The target was the addiction module antidote protein, HigA family, from Rhizobium rosettiformans.

Target sequence: MSDFPPVHPGEVLIGDFLKPLGLSQKVLAKALCISQTHISDVVNGRRAISAETALRLSRYFGTTAEFWIGMQATYELELARDHYQHIIDAEVKPCIA

Starting nanobody (VHH), numbered sequentially along its chain: QVQLQESGGGLVQAGGSLRLSCTASGRGFGDYGIGWFRQAPGKDREFVAAISFNGRRTDNAGSVKGRFTISRDNAKNTVYLQMNSLKPEDTAVYYCAAGWGSYRMSLSSVVYWGQGTQVTVSS

Structure prediction before any mutation:
């Protein structure tokens, strides 16, 4: 098991797309037709990538939408496991024994 | 959908080197971060190293840092793990793993697993 926290897809967006391509968050927000605040929140991990945003990103960058949604789902699940798995194991019993 | 096949395992003396390869078939290899996990007898599967979908970021477990180097060639749908300065403690089955984009992987973030390749380091 790795000792590092889960990677939010906003970290991938800024580190693997914006910086290498020389694109600002302002330029991206304009290109995606969404607010600059929305992009800033995604990049800083305050906002999830929604299905609509994933489709906009996939169109603009040439990825699949599944690329973005998959990273978001993985992040959320890993975070939830870190915080809640022991509690869930204790209080939720498997339906099939 | 990606299928992963490891190769390059074998027997090597302590201090030696091996290079593992993980070759992918199927669509979308370039969408996945690729990692290596290993499992020694009687132990849990543990993270070894990972590389992001575009190869720009890597991460290594502390126990292998400085000795193992992960790299990828997306034109060949292949990820490599160069293992140097091998120790008997590195003996394990090594598994290739795919996850969405990430250079940091845990057991629960893996979407696809390979079949595994045995690495044995004798003293």
């Amino acid at each position: 098991m790795s000792d590092f926290p889960p990677v939010h897809p906003g970290e991938v967006l800024i580190g693997d797309f914006l910086k290498p391509l020389g694109l600002s968050q302002k330029v991206l927000a304009k290109a995606l037709c969404i607010s600059q605040t929305h992009i800033s929140d995604v990049v800083n991990g305050r906002r999830a990538i929604s299905a609509e945003t994933a489709l906009r990103l996939s169109r603009y960058f040439g990825t699949t939408a599944e690329f973005w949604i998959g990273m978001q789902a993985t992040y959320e699940l890993e975070l939830a496991r870190d915080h809640y798995q022991h509690i869930i194991d204790a209080e939720v019993k498997p339906c099939i024994a | 959908q990606v299928q992963l096949q490891e190769s390059g395992g074998g027997l090597v003396q302590a201090g030696g080197s091996l290079r593992l390869s993980c070759t992918a078939s199927g669509r979308g290899f370039g969408d996945y971060g690729i990692g290596w996990f290993r499992q020694a007898p009687g132990k849990d599967r543990e993270f070894v190293a990972a590389i992001s979908f575009n190869g720009r970021r890597t991460d290594n477990a502390g126990s292998v840092k400085g000795r193992f180097t992960i790299s990828r060639d997306n034109a060949k749908n292949t990820v490599y793990l160069q293992m140097n300065s091998l120790k008997p403690e590195d003996t394990a089955v090594y598994y290739c793993a795919a996850g969405w984009g990430s250079y940091r992987m845990s057991l629960s973030s893996v979407v696809y697993w390979g079949q595994g390749t045995q690495v044995t380091v004798s003293s």

All structures and outcomes here were computed, and none was measured in an assay.

## Design 1: position 59

The edit D to E at position 59, in the binder's CDR2, left predicted affinity about the same. Aspartate had rested against target F4, and glutamate did likewise. This contact apparently tolerated an extra methylene group without gaining from it. The starting nanobody remained the running best.

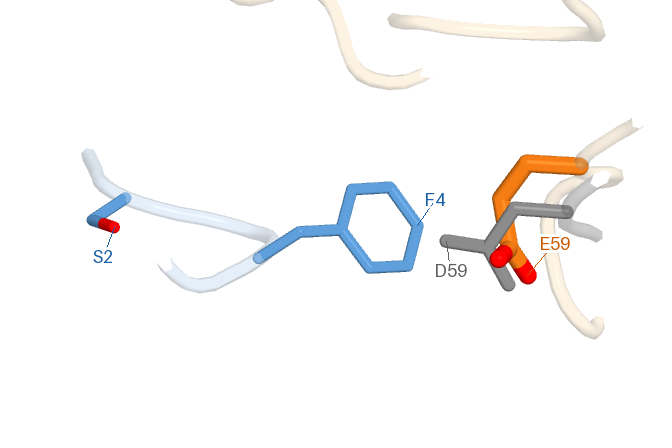
D to E at position 59, with the old side chain in gray, the new one in orange and target S2 and F4 in blue. Each close-up shows one of several predicted models, with close polar atoms joined by dashes; the text follows the consensus of the predictions, so the two can differ.

## Design 2: position 104

Changing R to G at position 104, in CDR3, was predicted to impair binding severely. Arginine had lain against target F4 and V7, in the loop near the target's N terminus, whereas the glycine design could not be placed reliably. Losing the side chain probably removed useful nonpolar contact, and glycine may also have loosened CDR3. Arginine was retained.

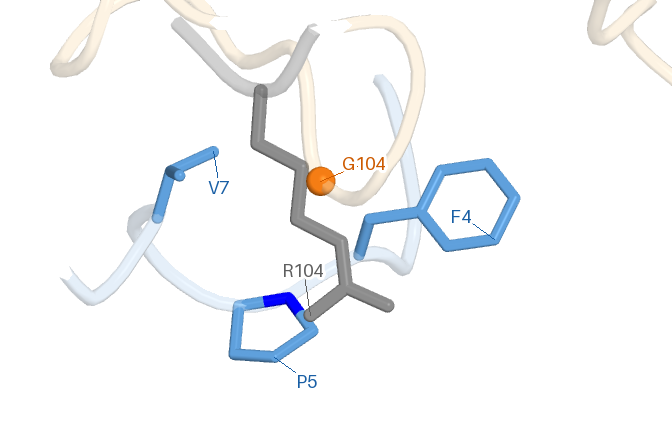
R to G at position 104, with target F4, P5 and V7.

## Design 3: position 56

With R to Y at position 56, in CDR2, the design came out behind in the prediction. Arginine had leaned on P20 in a target helix. No dependable arrangement of the complex emerged with tyrosine, so the contacts could not show why the ring was less suitable. The edit was dropped.

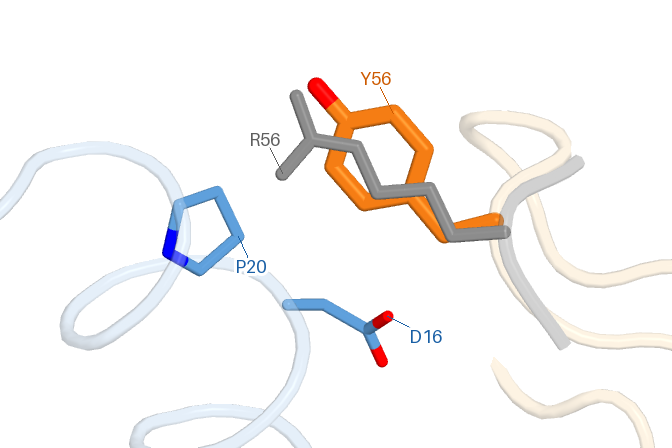
R to Y at position 56, with target D16 and P20.

## Design 4: position 105

Predicted affinity was far lower after M to N at position 105, in CDR3. Methionine had only grazed target F4, and the asparagine design had no convincing placement. So faint a contact hardly explained the loss; the nonpolar methionine may instead have supported the shape of its own loop. Methionine stayed.

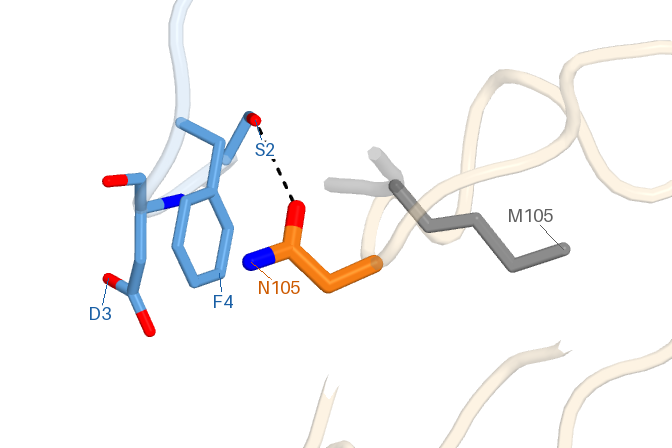
M to N at position 105, with target S2, D3 and F4.

## Design 5: positions 31, 32 and 104

This design combined D to E at position 31 and Y to F at position 32, both in CDR1, with R to W at position 104. Together they were predicted to boost binding greatly.

Where arginine had met only target F4 and V7, binder W104 lay against target S2, F4, P5, P6, V7 and E78 and hydrogen-bonded to the backbone of F4 and P5. A broad indole ring plausibly suited this proline-rich, largely nonpolar stretch. Nearby, the backbone of binder M105 gained hydrogen bonds to target S2, and binder framework residue F47 reached target M1.

Binder E31 kept aspartate's contact with target F67 and, being longer, also reached target T64, hydrogen-bonding to its side chain and backbone. Neither aromatic residue at position 32 touched the target consistently. No single edit could be credited, and all three were carried forward in the new running best.

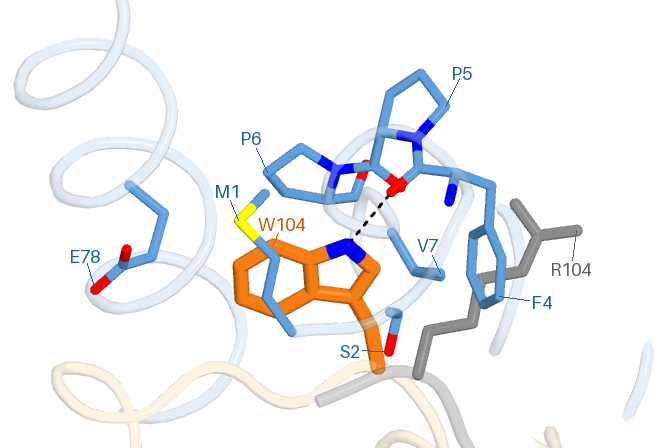
R to W at position 104, with target M1, S2, F4 through V7, and E78.

## Design 6: position 56

The edit R to I at position 56 made no appreciable difference to predicted binding. Arginine's contact with target P20 gave way to a faint touch on target D16. The P20 contact therefore seemed dispensable, and its loss alone was unlikely to explain the earlier tyrosine result. The running best kept arginine.

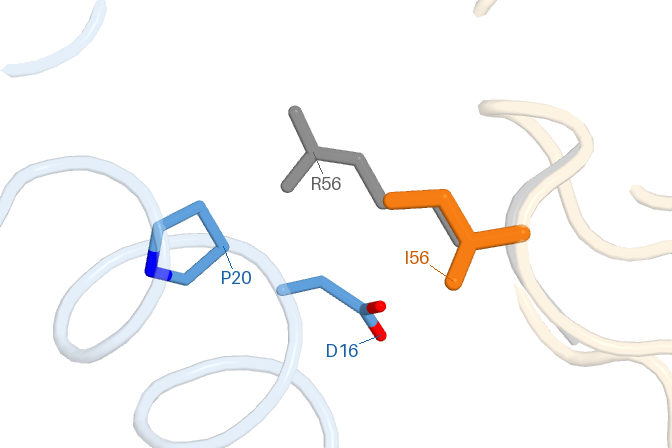
R to I at position 56, with target D16 and P20.

## Design 7: positions 56, 102 and 108

Combining R to L at position 56 with two CDR3 edits, S to R at position 102 and S to G at position 108, was predicted to diminish binding sharply. Leucine lost the contact with target P20, while the new arginine met target V7 as serine had. Binder S108 had hydrogen-bonded to target E78 and rested against R81; glycine offered only a backbone hydrogen bond to R81.

Binder W104 also lost part of its hold on target F4 and P5, and binder F47 left target M1. The disturbance apparently spread beyond the edited sites, though its source was unresolved. None of the edits was kept.

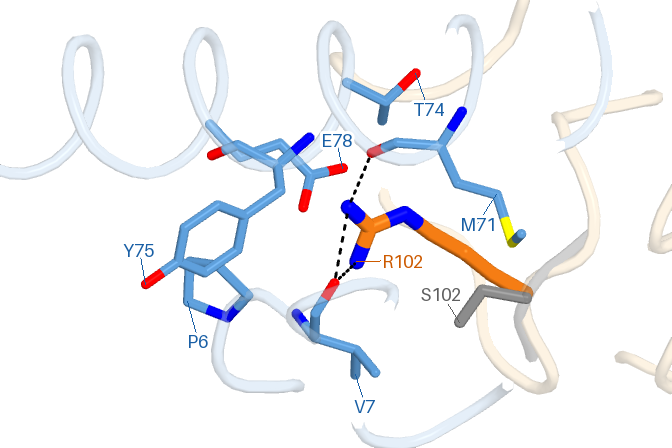
S to R at position 102, with target residues including V7, M71 and E78.

## Design 8: position 30

Predicted affinity was higher with G to S at position 30, in CDR1. Neither residue made a lasting contact with the target, so the contacts did not explain the gain. Serine allows fewer backbone conformations than glycine and may have steadied the loop beside binder E31. This design became the running best.

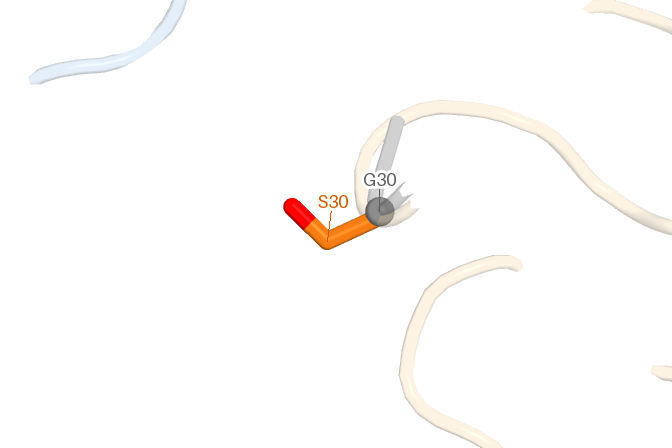
G to S at position 30, with no target residue close enough to be drawn.

## Design 9: position 108

With S to T at position 108, the design came out about level in the prediction. Serine had hydrogen-bonded to target E78 and R81. Threonine preserved the bond to E78 and still lay against R81, though without hydrogen-bonding to it. Either small hydroxyl side chain seemed adequate beside this charged helix surface, and serine was retained.

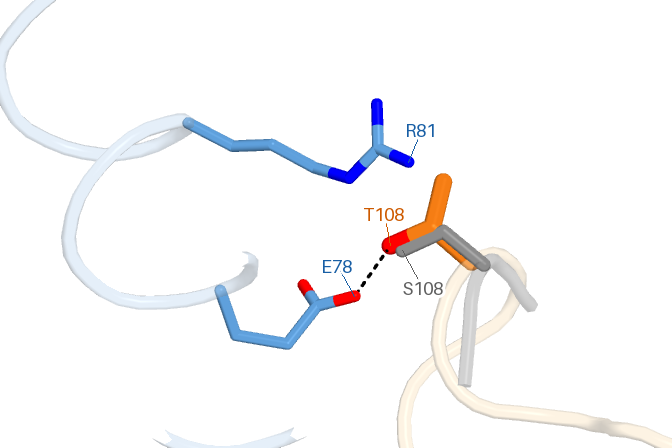
S to T at position 108, with target E78 and R81.

## Design 10: position 109

Changing S to D at position 109, in CDR3, was predicted to impair binding heavily. Serine had just brushed target T74 and E78. Aspartate pressed against both and formed a salt bridge with target R81, but also brought its negative charge close to that of E78. Binder W104 and S106 lost contacts with the target's N-terminal loop as well. Repulsion and the accompanying shift probably outweighed the salt bridge, and the edit was discarded.

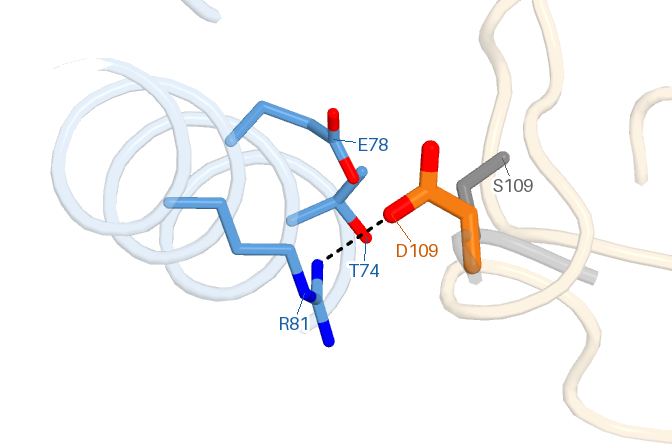
S to D at position 109, with target T74, E78 and R81.

## Design 11: positions 56, 101 and 102

A design carrying R to T at position 56, G to A at position 101 and S to I at position 102 came out behind in the prediction. Threonine traded target P20 for a slight touch on D16. In CDR3, alanine firmed up glycine's marginal contacts with target F67 and M71, whereas isoleucine lost serine's faint ones with target V7 and M71. Binder F47 gained target S2, but binder W104 lost its hydrogen bond to the target F4 backbone. Closer local packing thus did not ensure a better design, and all three edits were set aside.

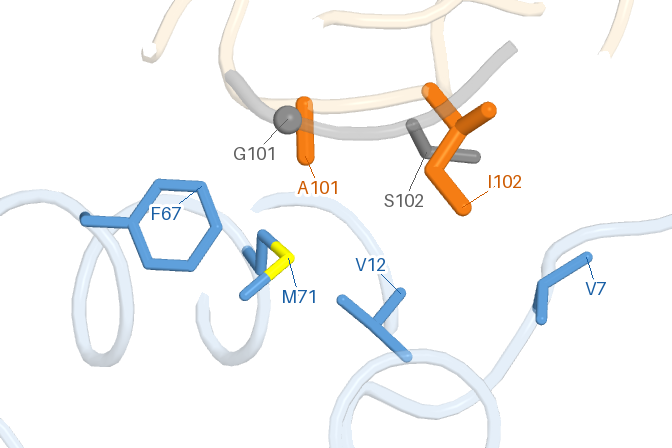
G to A at position 101 and S to I at position 102, with target V7, V12, F67 and M71.

## Design 12: position 103

Predicted affinity was essentially unchanged by Y to V at position 103, in CDR3. Valine lay against target F4 as tyrosine had, while binder S102 settled against target V7 and binder W104 reached target T74. A smaller nonpolar side chain apparently sufficed, without the ring or its hydroxyl. The running best kept tyrosine.

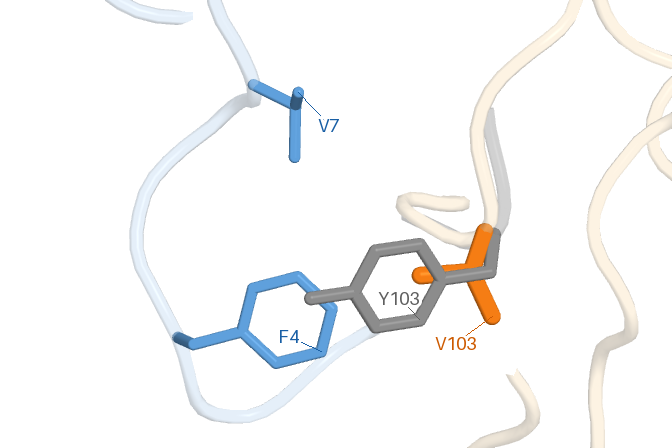
Y to V at position 103, with target F4 and V7.

## Design 13: positions 53, 103 and 104

Together, F to W at position 53, Y to F at position 103 and W to R at position 104 were predicted to diminish binding greatly. In CDR2, the new tryptophan kept contact with target D16, F17 and F67 and added a hydrogen bond to D16, but lost V12. Binder F103 only skimmed target F4 and V7.

The restored arginine touched target F4, P5 and P6 and formed a salt bridge with D82, yet lacked tryptophan's wider coverage and hydrogen bonds to the target backbone. This fitted an important role for binder W104 without isolating it. No edit was carried forward.

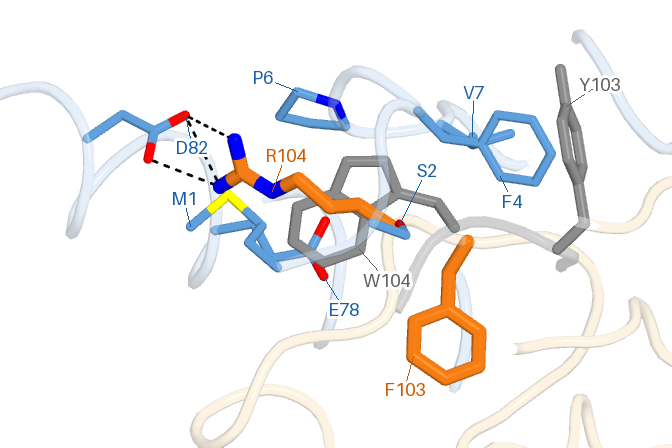
W to R at position 104 and Y to F at position 103, with target residues including F4, P6, V7 and D82.

## Design 14: positions 31, 104 and 109

The edits E to S at position 31, W to F at position 104 and S to R at position 109 gave far lower predicted affinity. The complex was too uncertain for new contacts to be read. Serine may have been too short to reach target T64, phenylalanine lacked the indole's size and hydrogen-bond donor, and arginine added bulk near target T74 and E78. These possible causes could not be separated, and the running best stood.

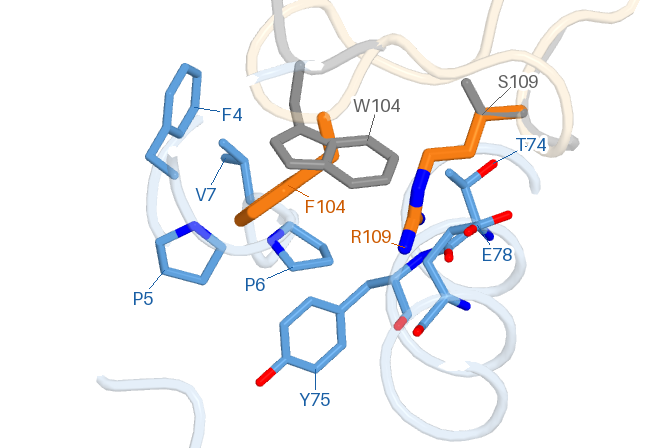
W to F at position 104 and S to R at position 109, laid onto the earlier design's pose, with target residues including F4, P5, T74 and E78.

## Design 15: positions 102, 103 and 106

With S to L at position 102, Y to R at position 103 and S to N at position 106, all in CDR3, the design fell far behind in the prediction. Leucine met target V7 more fully than serine had. Arginine went beyond tyrosine's contact with target F4, bonding to its backbone, touching P5, P6 and E78, and pairing with D82.

However, asparagine lost serine's contact with target M1, and binder F47, N54 and D59 lost interactions with target M1, D16 and F4, respectively. The new contacts seemed to come at the expense of the wider interface. The edits were not kept.

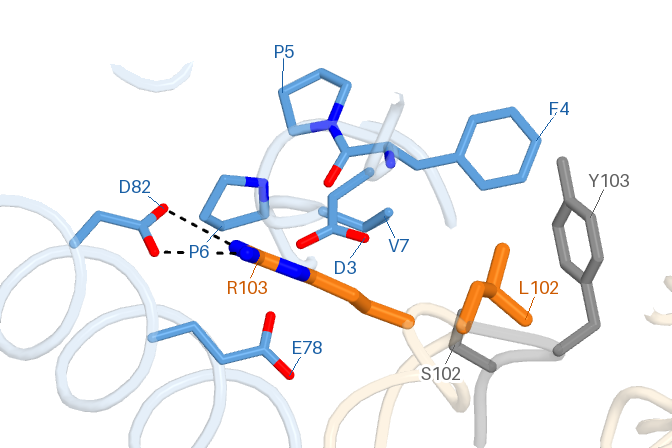
Y to R at position 103 and S to L at position 102, with the old binder laid onto the new pose beside target residues including F4, V7, E78 and D82.

## Design 16: positions 31, 54 and 104

Making E to W at position 31, N to H at position 54 and W to G at position 104 was predicted to impair binding drastically. No trustworthy binding geometry emerged. The replaced residues had hydrogen-bonded to target T64, D16 and the N-terminal backbone, respectively, so contacts in every CDR were at stake. Glycine at position 104 was a plausible contributor, given design 2, but its share was unknown. The running best was unchanged.

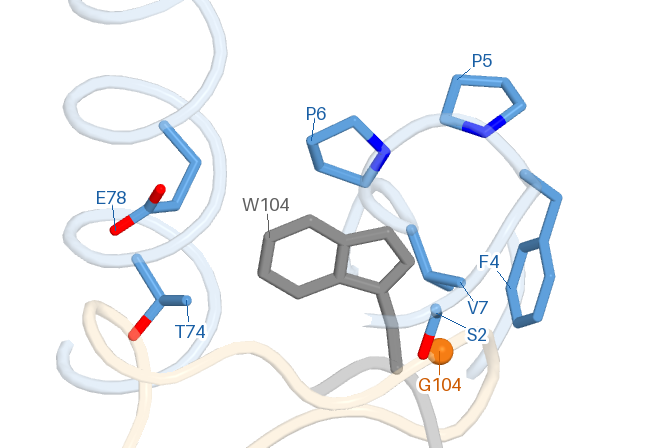
W to G at position 104, laid onto the earlier design's pose, with target S2, F4 through V7, T74 and E78.

## Design 17: position 54

The CDR2 edit N to T at position 54 lowered predicted affinity. Asparagine had hydrogen-bonded to target D16, which threonine scarcely reached, probably because its polar group sat closer to the backbone. Binder R56 gained a bond to the target D16 backbone and binder F47 met target S2, while binder S108 lost its bond to target R81. The gains apparently did not compensate, and asparagine stayed.

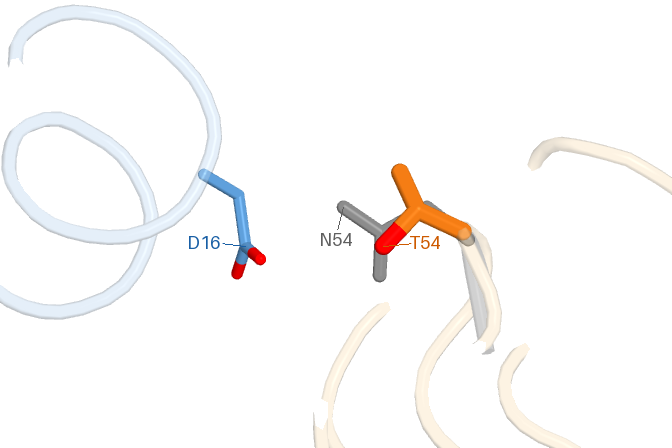
N to T at position 54, with target D16.

## Design 18: position 100

Predicted affinity was much lower after W to Q at position 100, in CDR3. Tryptophan had covered target E66, F67, G70 and M71; glutamine retained only G70, and binder W104 also lost target V7. A glycine in a helix leaves room for a flat ring to approach, and the smaller, polar glutamine probably could not cover this largely nonpolar patch. Tryptophan was retained.

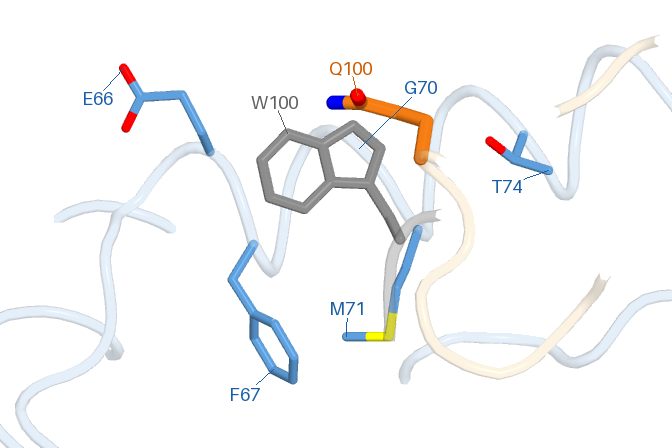
W to Q at position 100, with target E66, F67, G70, M71 and T74.

## Design 19: position 106

The edit S to G at position 106 was predicted to diminish binding strongly. Serine's contact with target M1 disappeared, as did that of binder F47. Binder W104 lost its hydrogen bond to the target F4 backbone and its packing against P5, although binder S109 gained a bond to target E78. The serine at position 106 may have helped keep CDR3 aligned with the target's N terminus. The edit was dropped.

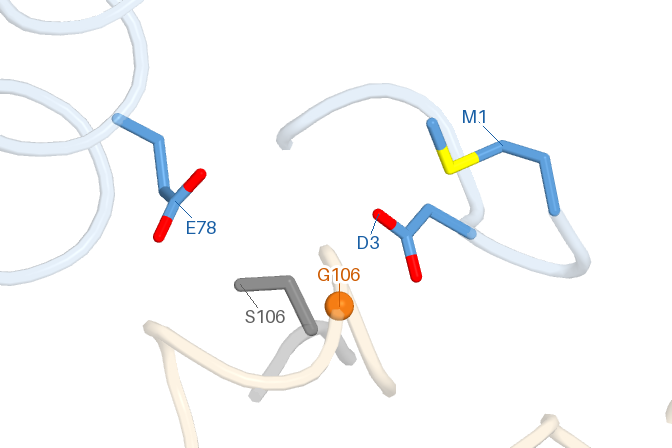
S to G at position 106, with target M1, D3 and E78.

## The overall best

Design 8 was the best overall and came out far ahead of the starting nanobody in the prediction. It carried G to S at position 30, D to E at position 31, Y to F at position 32 and R to W at position 104. Its interface was modelled with moderate confidence.

Final sequence: QVQLQESGGGLVQAGGSLRLSCTASGRGFSEFGIGWFRQAPGKDREFVAAISFNGRRTDNAGSVKGRFTISRDNAKNTVYLQMNSLKPEDTAVYYCAAGWGSYWMSLSSVVYWGQGTQVTVSS

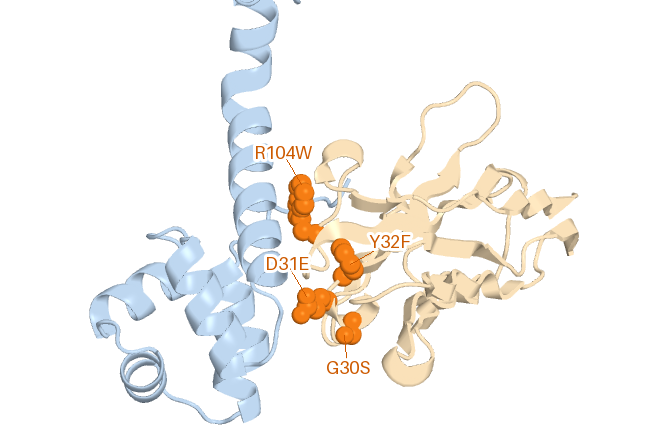
The whole final complex, with the target in pale blue, the binder in pale orange and the side chains that differ from the start as orange spheres.

## What the target wanted from a binder

The predictions favored two large aromatic anchors in CDR3. Binder W100 covered the target helix around F67, G70 and M71, while binder W104 combined packing with hydrogen bonds to the backbone of the target's N-terminal loop. A single edit supported W100, whereas the case for W104 rested on its contacts and on combined edits.

Around these anchors, the favored binder had aromatic F53 against target V12, F17 and F67, the long acidic E31 reaching target T64, and the amide of N54 bonding to target D16. It kept serine at position 106 against target M1 and a small hydroxyl side chain at position 108 beside target E78. Serine at position 30 and methionine at position 105 were preferred to the alternatives tried, despite little or no side-chain contact. There was latitude for isoleucine at position 56, glutamate at 59, valine at 103 and threonine at 108.

The predictions argued against shrinking either tryptophan, placing glycine at binder positions 104 or 106, or putting negative charge at position 109 beside target E78. They also disfavored threonine at position 54, tyrosine at 56 and asparagine at 105. New salt bridges did not rescue designs that gave up established contacts with the target's N-terminal loop.